# Substitutions in a minibinder against an Alkaliphilus NifU family protein

The target was the SUF system NifU family Fe-S cluster assembly protein from Alkaliphilus.

Target sequence: MDLNQLYSQVILEHYENSTHRREMEGDHICERGYSPLCGDDITLQVKFNKNIIEDVAFKGKGCAISQASTSMLIDLIKGKNVEEVLKLIDEFLKMIKKEDGDYEILEDAQILQGVSDFPARIKCAVLAWHTLKNIIVKQYEMSK

Starting minibinder: MISKRLRRYIKRKAKRLAKLFGGEEFARELARFVRSFEAEGIDDEEEFDRLTSEFAKSYDRRQA

Computed backbone of the complex, before any changes:
Amino acid sequence: MDLNQLYSQVILEHYENSTHRREMEGDHICERGYSPLCGDDITLQVKFNKNIIEDVAFKGKGCAISQASTSMLIDLIKGKNVEEVLKLIDEFLKMIKKEDGDYEILEDAQILQGVSDFPARIKCAVLAWHTLKNIIVKQYEMSK
Amino acid sequence: MISKRLRRYIKRKAKRLAKLFGGEEFARELARFVRSFEAEGIDDEEEFDRLTSEFAKSYDRRQA
Repeated sequence: MDLNQLYSQVILEHYENSTHRREMEGDHICERGYSPLCGDDITLQVKFNKNIIEDVAFKGKGCAISQASTSMLIDLIKGKNVEEVLKLIDEFLKMIKKEDGDYEILEDAQILQGVSDFPARIKCAVLAWHTLKNIIVKQYEMSK
Repeated sequence: MISKRLRRYIKRKAKRLAKLFGGEEFARELARFVRSFEAEGIDDEEEFDRLTSEFAKSYDRRQA
């Protein structure tokens, strides 16, 4: 519960210098995540190779929390299979809700634990994670 | 009266907080909070951090 965690240079580095902020070429799936509360408007671009998330990029606008969270998510899950990714998303959401979990597997994203005491900022922090989960669920439901 | 050291600290922290929350309304309210704190003349970094945390939580609750 520390605003100093949110002042982290890790968050600012992801916000200012993410290599994942780009236009993805070739066939991919796009999904928009939008938060009317703060005006965050993040579009994820995801390329699947069977059950592997081969590449992810994002574009759009948002506060430093939402953009850094998106960048941290992509670093964490790129190249992993969808089952592992869904487990990581669930672990992140547990962390934000202050539920028991193994937060070390979240790498840089664990620093967003500091948003737990800021309910409106939680919506910024989780936006990309919910958007990616929706993409995965839709992709795997359609493949049945 | 607050020291030059504390003024620089306040300026740096306020800039970072404005980036974290985003938006013009937050920036305006933060500027008012900073001016009010500086006018009190309290040269105490820990008190600034404490009051800043209270300010940020209060703002966030109004949005939630």

All structures and effects on binding here are a model's predictions, plausible but not measured.

## K13→A/R16→A/L20→E/F21→P

This variant ranked lower than the starting design and could not be placed reliably on the target. In the binder's first helix, K13, R16 and L20 had all rested against target Y7, and F21 against target F118 and R121. The substitutions shortened two side chains, charged a hydrophobic position and introduced a helix-breaking proline, any of which could have hurt.

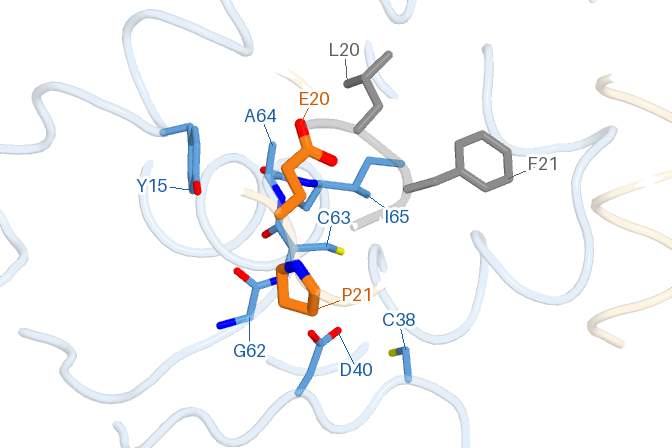
L20→E/F21→P overlaid on the earlier pose near target Y15, C63, A64 and I65, with old side chains gray, new ones orange and target residues blue. Each close-up shows one of several predicted models, with close polar atoms joined by dashes; some don't hold up in repeat predictions, and the text doesn't count them.

## K57→H/Y59→F

Predicted binding was greatly improved, and this became the best design so far. In the third helix, K57 had only packed against target F118. Histidine kept that contact, reached target M1 and D117, and hydrogen-bonded to the D117 backbone. F59 just grazed target R121, where tyrosine had made no steady contact. The contacts point to histidine's compact, polar ring, although neither substitution was tested alone.

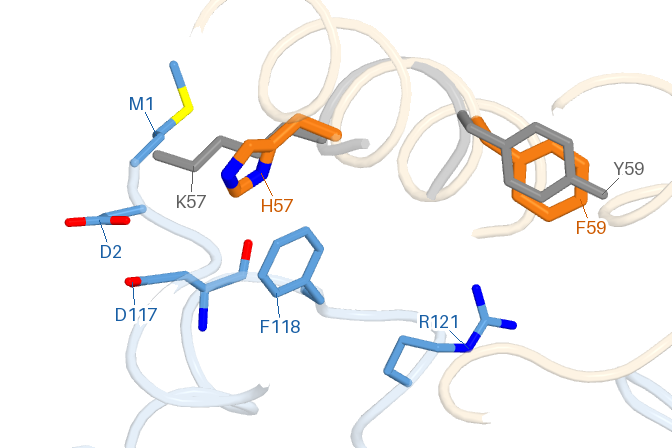
K57→H/Y59→F with target M1, D117, F118 and R121.

## A56→S/F59→R

The predicted effect was strongly negative, with no dependable binding mode. Binder A56 had packed against target L3, a greasy partner for a serine hydroxyl. Arginine at 59 may also have been repelled by target R121.

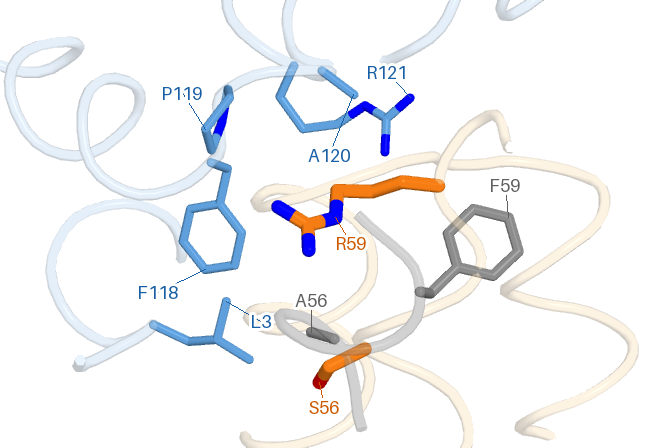
A56→S/F59→R overlaid on the earlier pose beside target L3, F118 and R121.

## K13→L/S53→Y

This pair ranked far lower, and its placement was uncertain. Binder K13 had lain against target Y7, while S53 sat at the edge of target M1, D2 and L3. Tyrosine may have been too large there, or branched leucine a poor replacement for lysine's flexible chain.

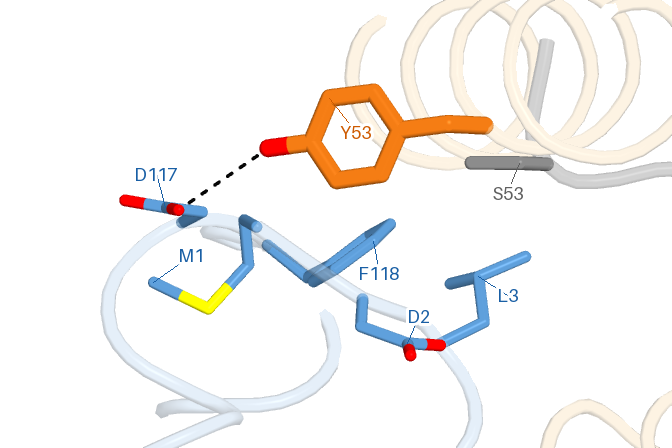
S53→Y beside target M1, D2 and L3.

## L17→I/L20→F

Predicted binding was sharply reduced, and no reliable complex emerged. Binder L17 had packed against target L3 and Y7, and L20 against target L6, Y7 and I65. Both replacements were hydrophobic, suggesting that shape mattered too: isoleucine branches nearer the backbone, and phenylalanine needs more room.

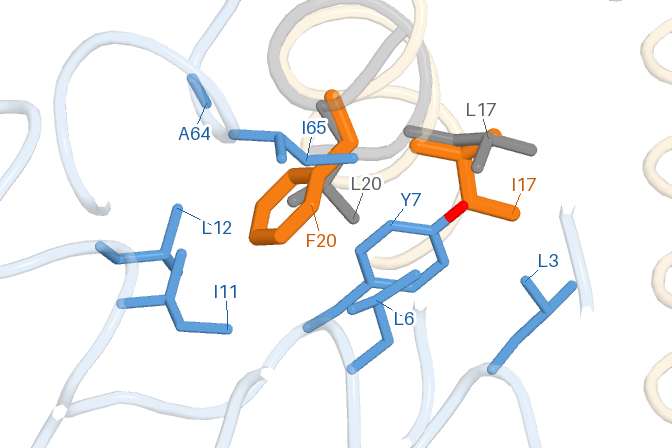
L17→I/L20→F among target L3, L6, Y7 and I65.

## T52→I

The variant ranked higher, and I52 was carried forward. Like threonine, isoleucine only brushed target L3 and Y7, so its own contacts explained little. Elsewhere, the backbone of binder K13 gained a hydrogen bond to target Y7. A more hydrophobic residue may have helped the binder's helices settle against this patch.

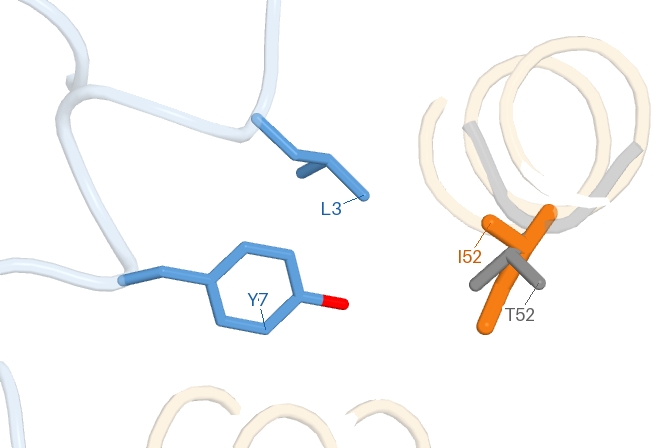
T52→I near target L3 and Y7.

## I52→V/F59→M/D60→L/Q63→M

Together these had a large negative predicted effect and left the pose unresolved. Binder D60 had formed a salt bridge with target R121 and hydrogen bonds to the backbone of A120 and R121. Binder Q63 had also hydrogen-bonded to R121. Leucine and methionine could not supply those bonds, a likelier cause than the mild changes at the peripheral positions 52 and 59.

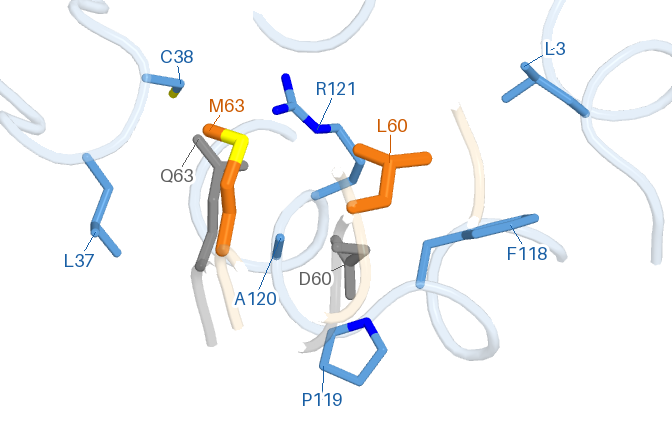
D60→L/Q63→M near target F118, P119, A120 and R121.

## I52→E/H57→F/F59→D/Q63→Y

The variant ranked much lower, without a trustworthy placement. Phenylalanine at 57 could not make histidine's hydrogen bond to the target D117 backbone, and tyrosine replaced the glutamine bonded to target R121. Two hydrophobic binder positions also became acidic, so no single cause could be identified.

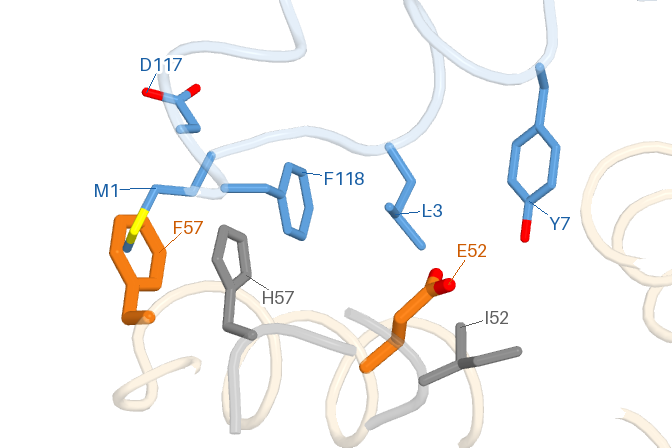
I52→E/H57→F overlaid on the earlier pose with target L3, Y7, D117 and F118.

## A64→F

Predicted binding was reduced. The binder's last residue went from skimming target P119 and A120 to packing against P119, but the first helix's contacts shifted. Binder R16 gained a salt bridge with target E16, and L20 reached target L12 and Y15, while K13 and R16 both stopped packing against target Y7 and K13 lost its backbone hydrogen bond. Holding Y7 was apparently worth more than the new contacts.

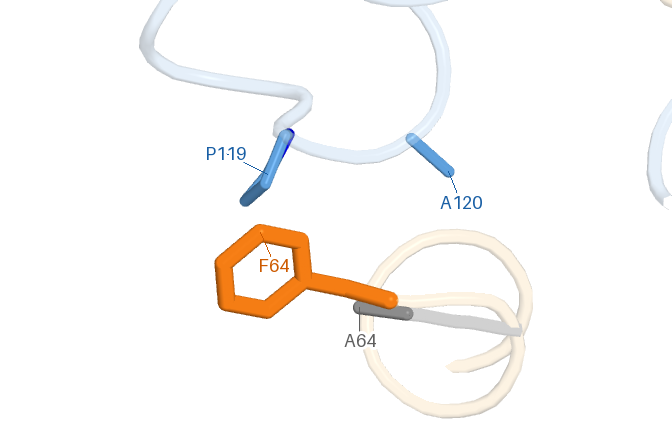
A64→F beside target P119 and A120.

## K13→R/R16→E/S53→L/H57→K

The predicted effect was negative. Binder R13 kept lysine's contacts, and L53 added one with target F118. However, binder E16 lacked arginine's hydrogen bonds to target Q9 and the Y7 backbone, and K57 retained only F118, giving up target M1 and D117. The lost hydrogen bonds probably outweighed the extra packing.

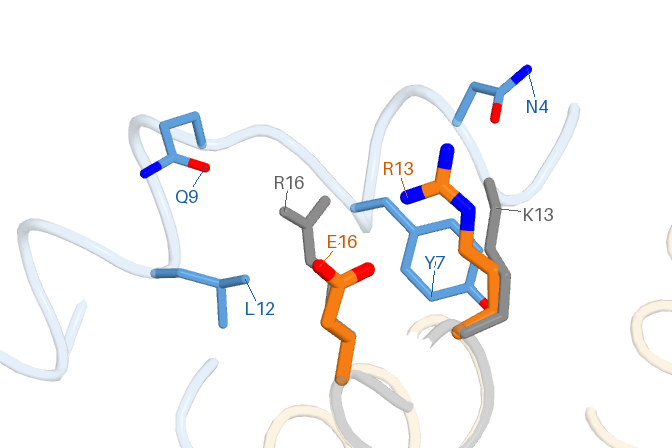
K13→R/R16→E with target N4, Y7, Q9 and L12.

## M1→G/R12→E/K13→R/R16→W

This variant ranked higher, and all four substitutions entered the best design so far. Binder positions 1 and 12 had no steady target contact before or after, and R13 held target Y7 as lysine had. W16 gave up arginine's hydrogen bonds but made one to the target L6 backbone, and extended the packing from target Y7 and L12 to I11 and A64. Binder L17 lost contact with Y7. A broad indole with one hydrogen-bond donor plausibly suited this hydrophobic patch, though its contribution was not isolated.

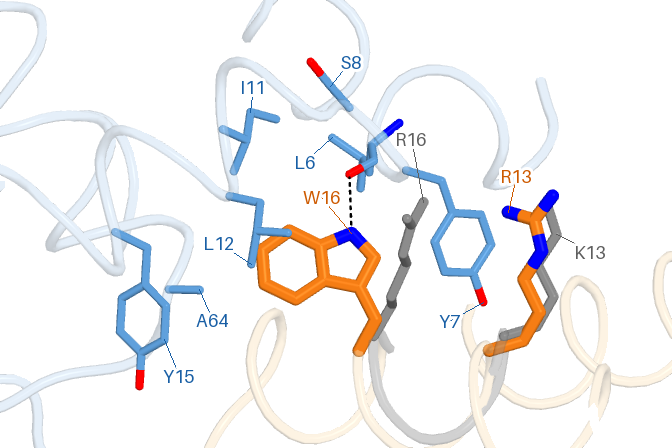
K13→R/R16→W with target L6, Y7, I11, L12 and A64.

## R13→K

Restoring lysine had a negative predicted effect. It still packed against target Y7, but its backbone hydrogen bond to that residue disappeared, as did binder D60's contact with target P119. Lysine had supported the same bond earlier, so arginine's advantage may depend on neighbors such as W16.

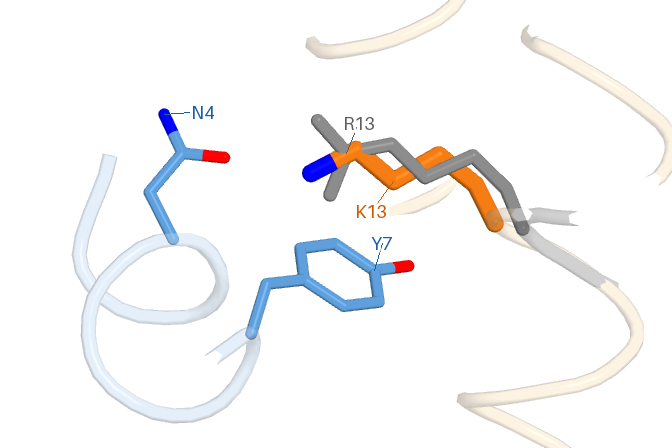
R13→K beside target N4 and Y7.

## L17→S/Q63→N

Predicted binding dropped steeply. Binder S17 traded packing against target L3 for a hydrogen bond to Y7, and the shorter N63 lost the bond to target R121, only grazing A120. Binder L20 and F21 picked up contacts, but R13 and W16 lost their hydrogen bonds to target Y7 and L6, and W16 left target A64. The smaller side chains seemed to let the binder slip into a poorer position.

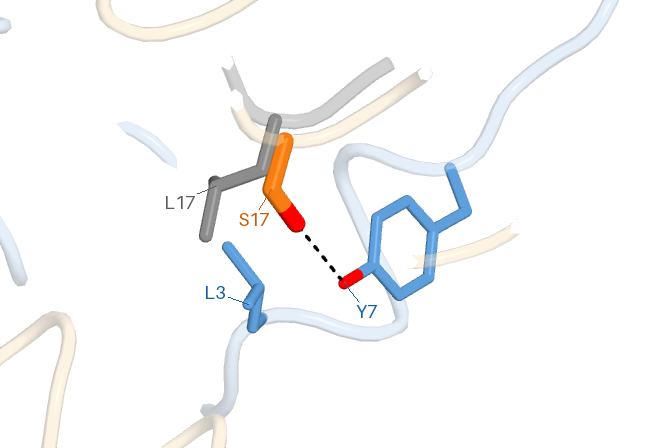
L17→S near target L3 and Y7.

## R13→G/L20→K/G22→V/H57→N

This combination ranked far lower and could not be positioned with confidence. Glycine removed the side chain lying against target Y7, and lysine brought a charge toward target L6 and I65. Asparagine replaced the ring that had packed against target D117 and F118. Valine may also have strained the binder loop near target C63.

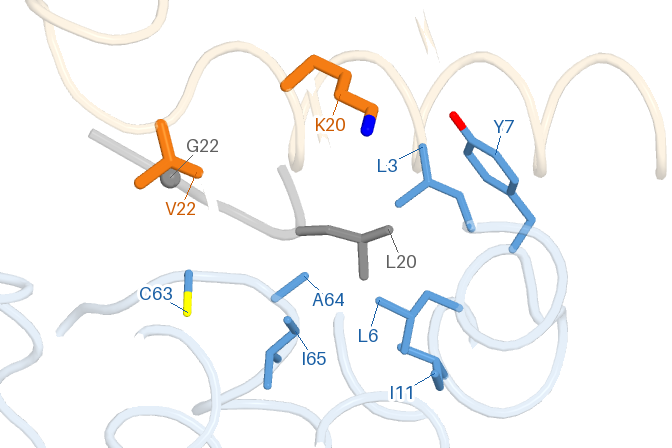
L20→K/G22→V overlaid on the earlier pose near target L6, C63 and I65.

## I52→L

Predicted binding was essentially unchanged, so isoleucine stayed. Leucine packed against target L3, where isoleucine had lightly touched L3 and Y7. Either hydrophobic shape appeared acceptable at this edge.

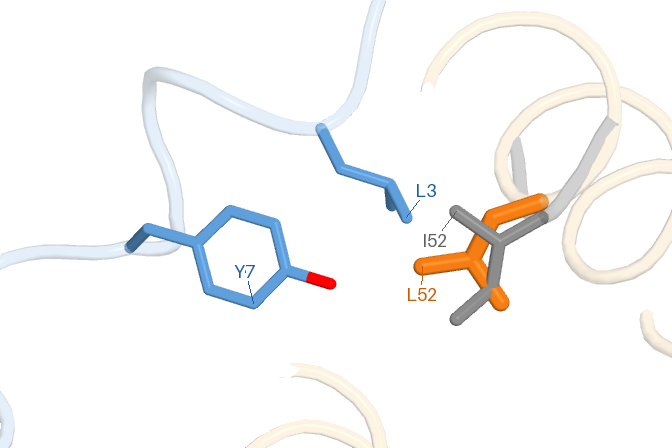
I52→L beside target L3 and Y7.

## D60→V

This single substitution had a strongly negative predicted effect, leaving no credible pose. Aspartate had packed against target F118, P119 and A120 while bonding to the backbone of A120 and R121 and pairing with R121's charge. Valine is similar in size but offers none of that polar chemistry, which supported the suspicion about D60→L.

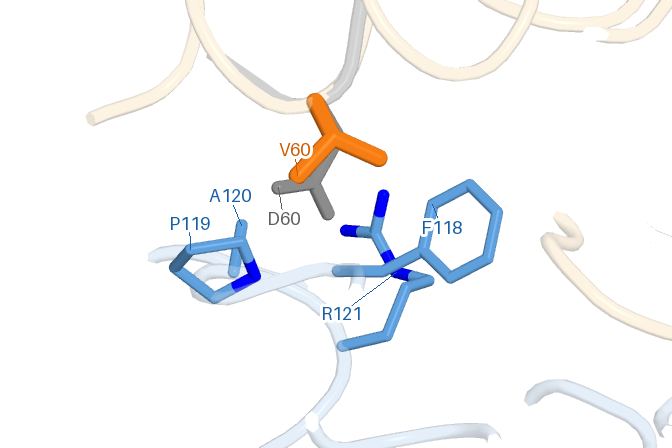
D60→V with target F118, P119, A120 and R121.

## R13→K/L17→M/I52→L/S53→V

The variant ranked lower despite some added contacts. Binder M17, L52 and V53 all packed against target L3, while W16 gained packing with target L6 and A56 with target F118. K13 hydrogen-bonded to target N4 but lost the backbone bond to Y7. R13→K had been unfavorable alone and may account for the result.

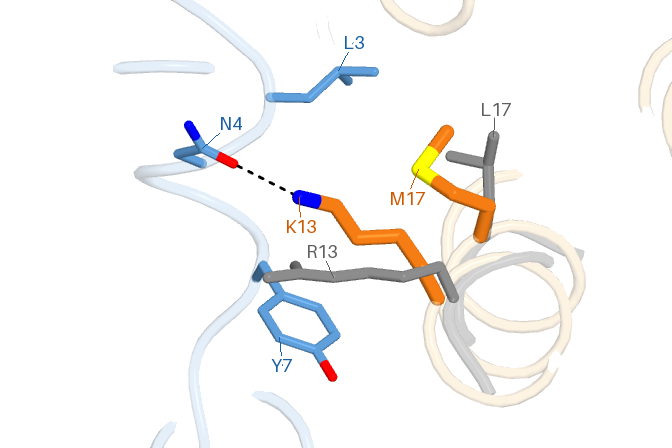
R13→K/L17→M with target L3, N4 and Y7.

## D60→Q

Predicted binding was greatly reduced, and the binder's location became uncertain. Glutamine can form hydrogen bonds, but it is longer than aspartate and has no charge to pair with target R121. Polarity alone appeared insufficient.

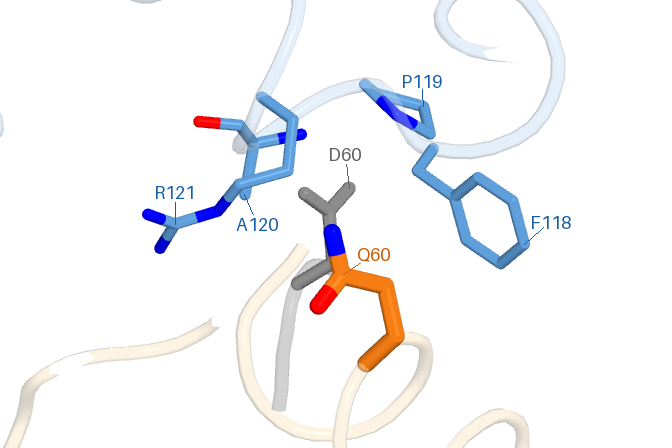
D60→Q with target F118, P119, A120 and R121.

## A64→M

The predicted effect was about neutral, and alanine was kept. Methionine turned light contact with target P119 and A120 into packing, without benefit. Its flexibility may explain why the binder's terminus tolerated it better than phenylalanine.

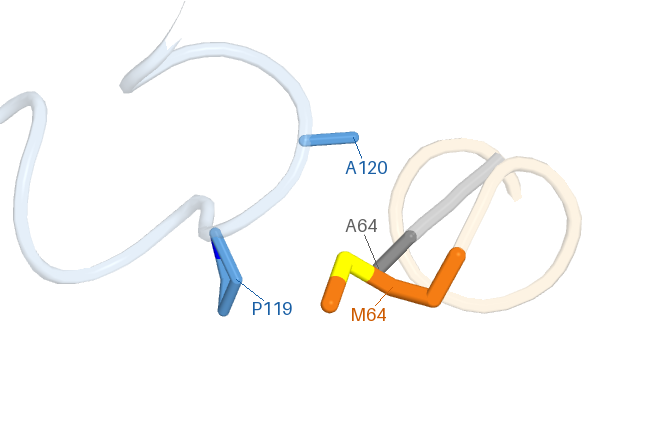
A64→M beside target P119 and A120.

## The final design and what the target favors

The best design overall carried M1→G/R12→E/K13→R/R16→W/T52→I/K57→H/Y59→F. It ranked far higher than the start, with a confidently predicted interface.

Final minibinder: GISKRLRRYIKERAKWLAKLFGGEEFARELARFVRSFEAEGIDDEEEFDRLISEFAHSFDRRQA

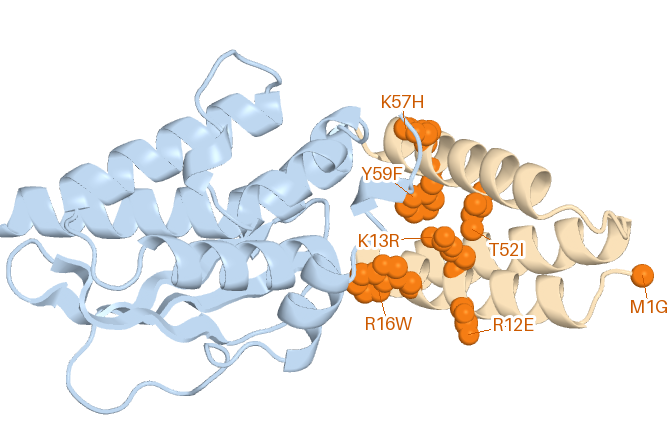
The whole final complex, with the target pale blue, the binder pale orange and side chains that differ from the start as orange spheres.

The predictions favored a binder that held two target regions. Around the hydrophobic patch of target L3, L6, Y7, I11, L12 and I65, they favored arginine at binder position 13, tryptophan at 16, leucines at 17 and 20, alanine at 56, and isoleucine or leucine at 52. Binder K19 added a salt bridge with target E16 and a backbone hydrogen bond with target A64, but was never varied.

Along target D117 to R121, the clearest preference was for aspartate at binder position 60, probably for both its charge and its short reach. It was supported by histidine at 57 bonding to the D117 backbone, glutamine at 63 bonding to R121, and F21 packing against F118 and R121.

The predictions argued against replacing D60, returning to lysine at 13 beside W16, or placing phenylalanine at the binder's terminus. Polar or differently shaped residues at 17, 20 and 56 also looked risky, though they were only tested in combination. Extra packing did not pay when existing hydrogen bonds, especially the one to target Y7, were lost.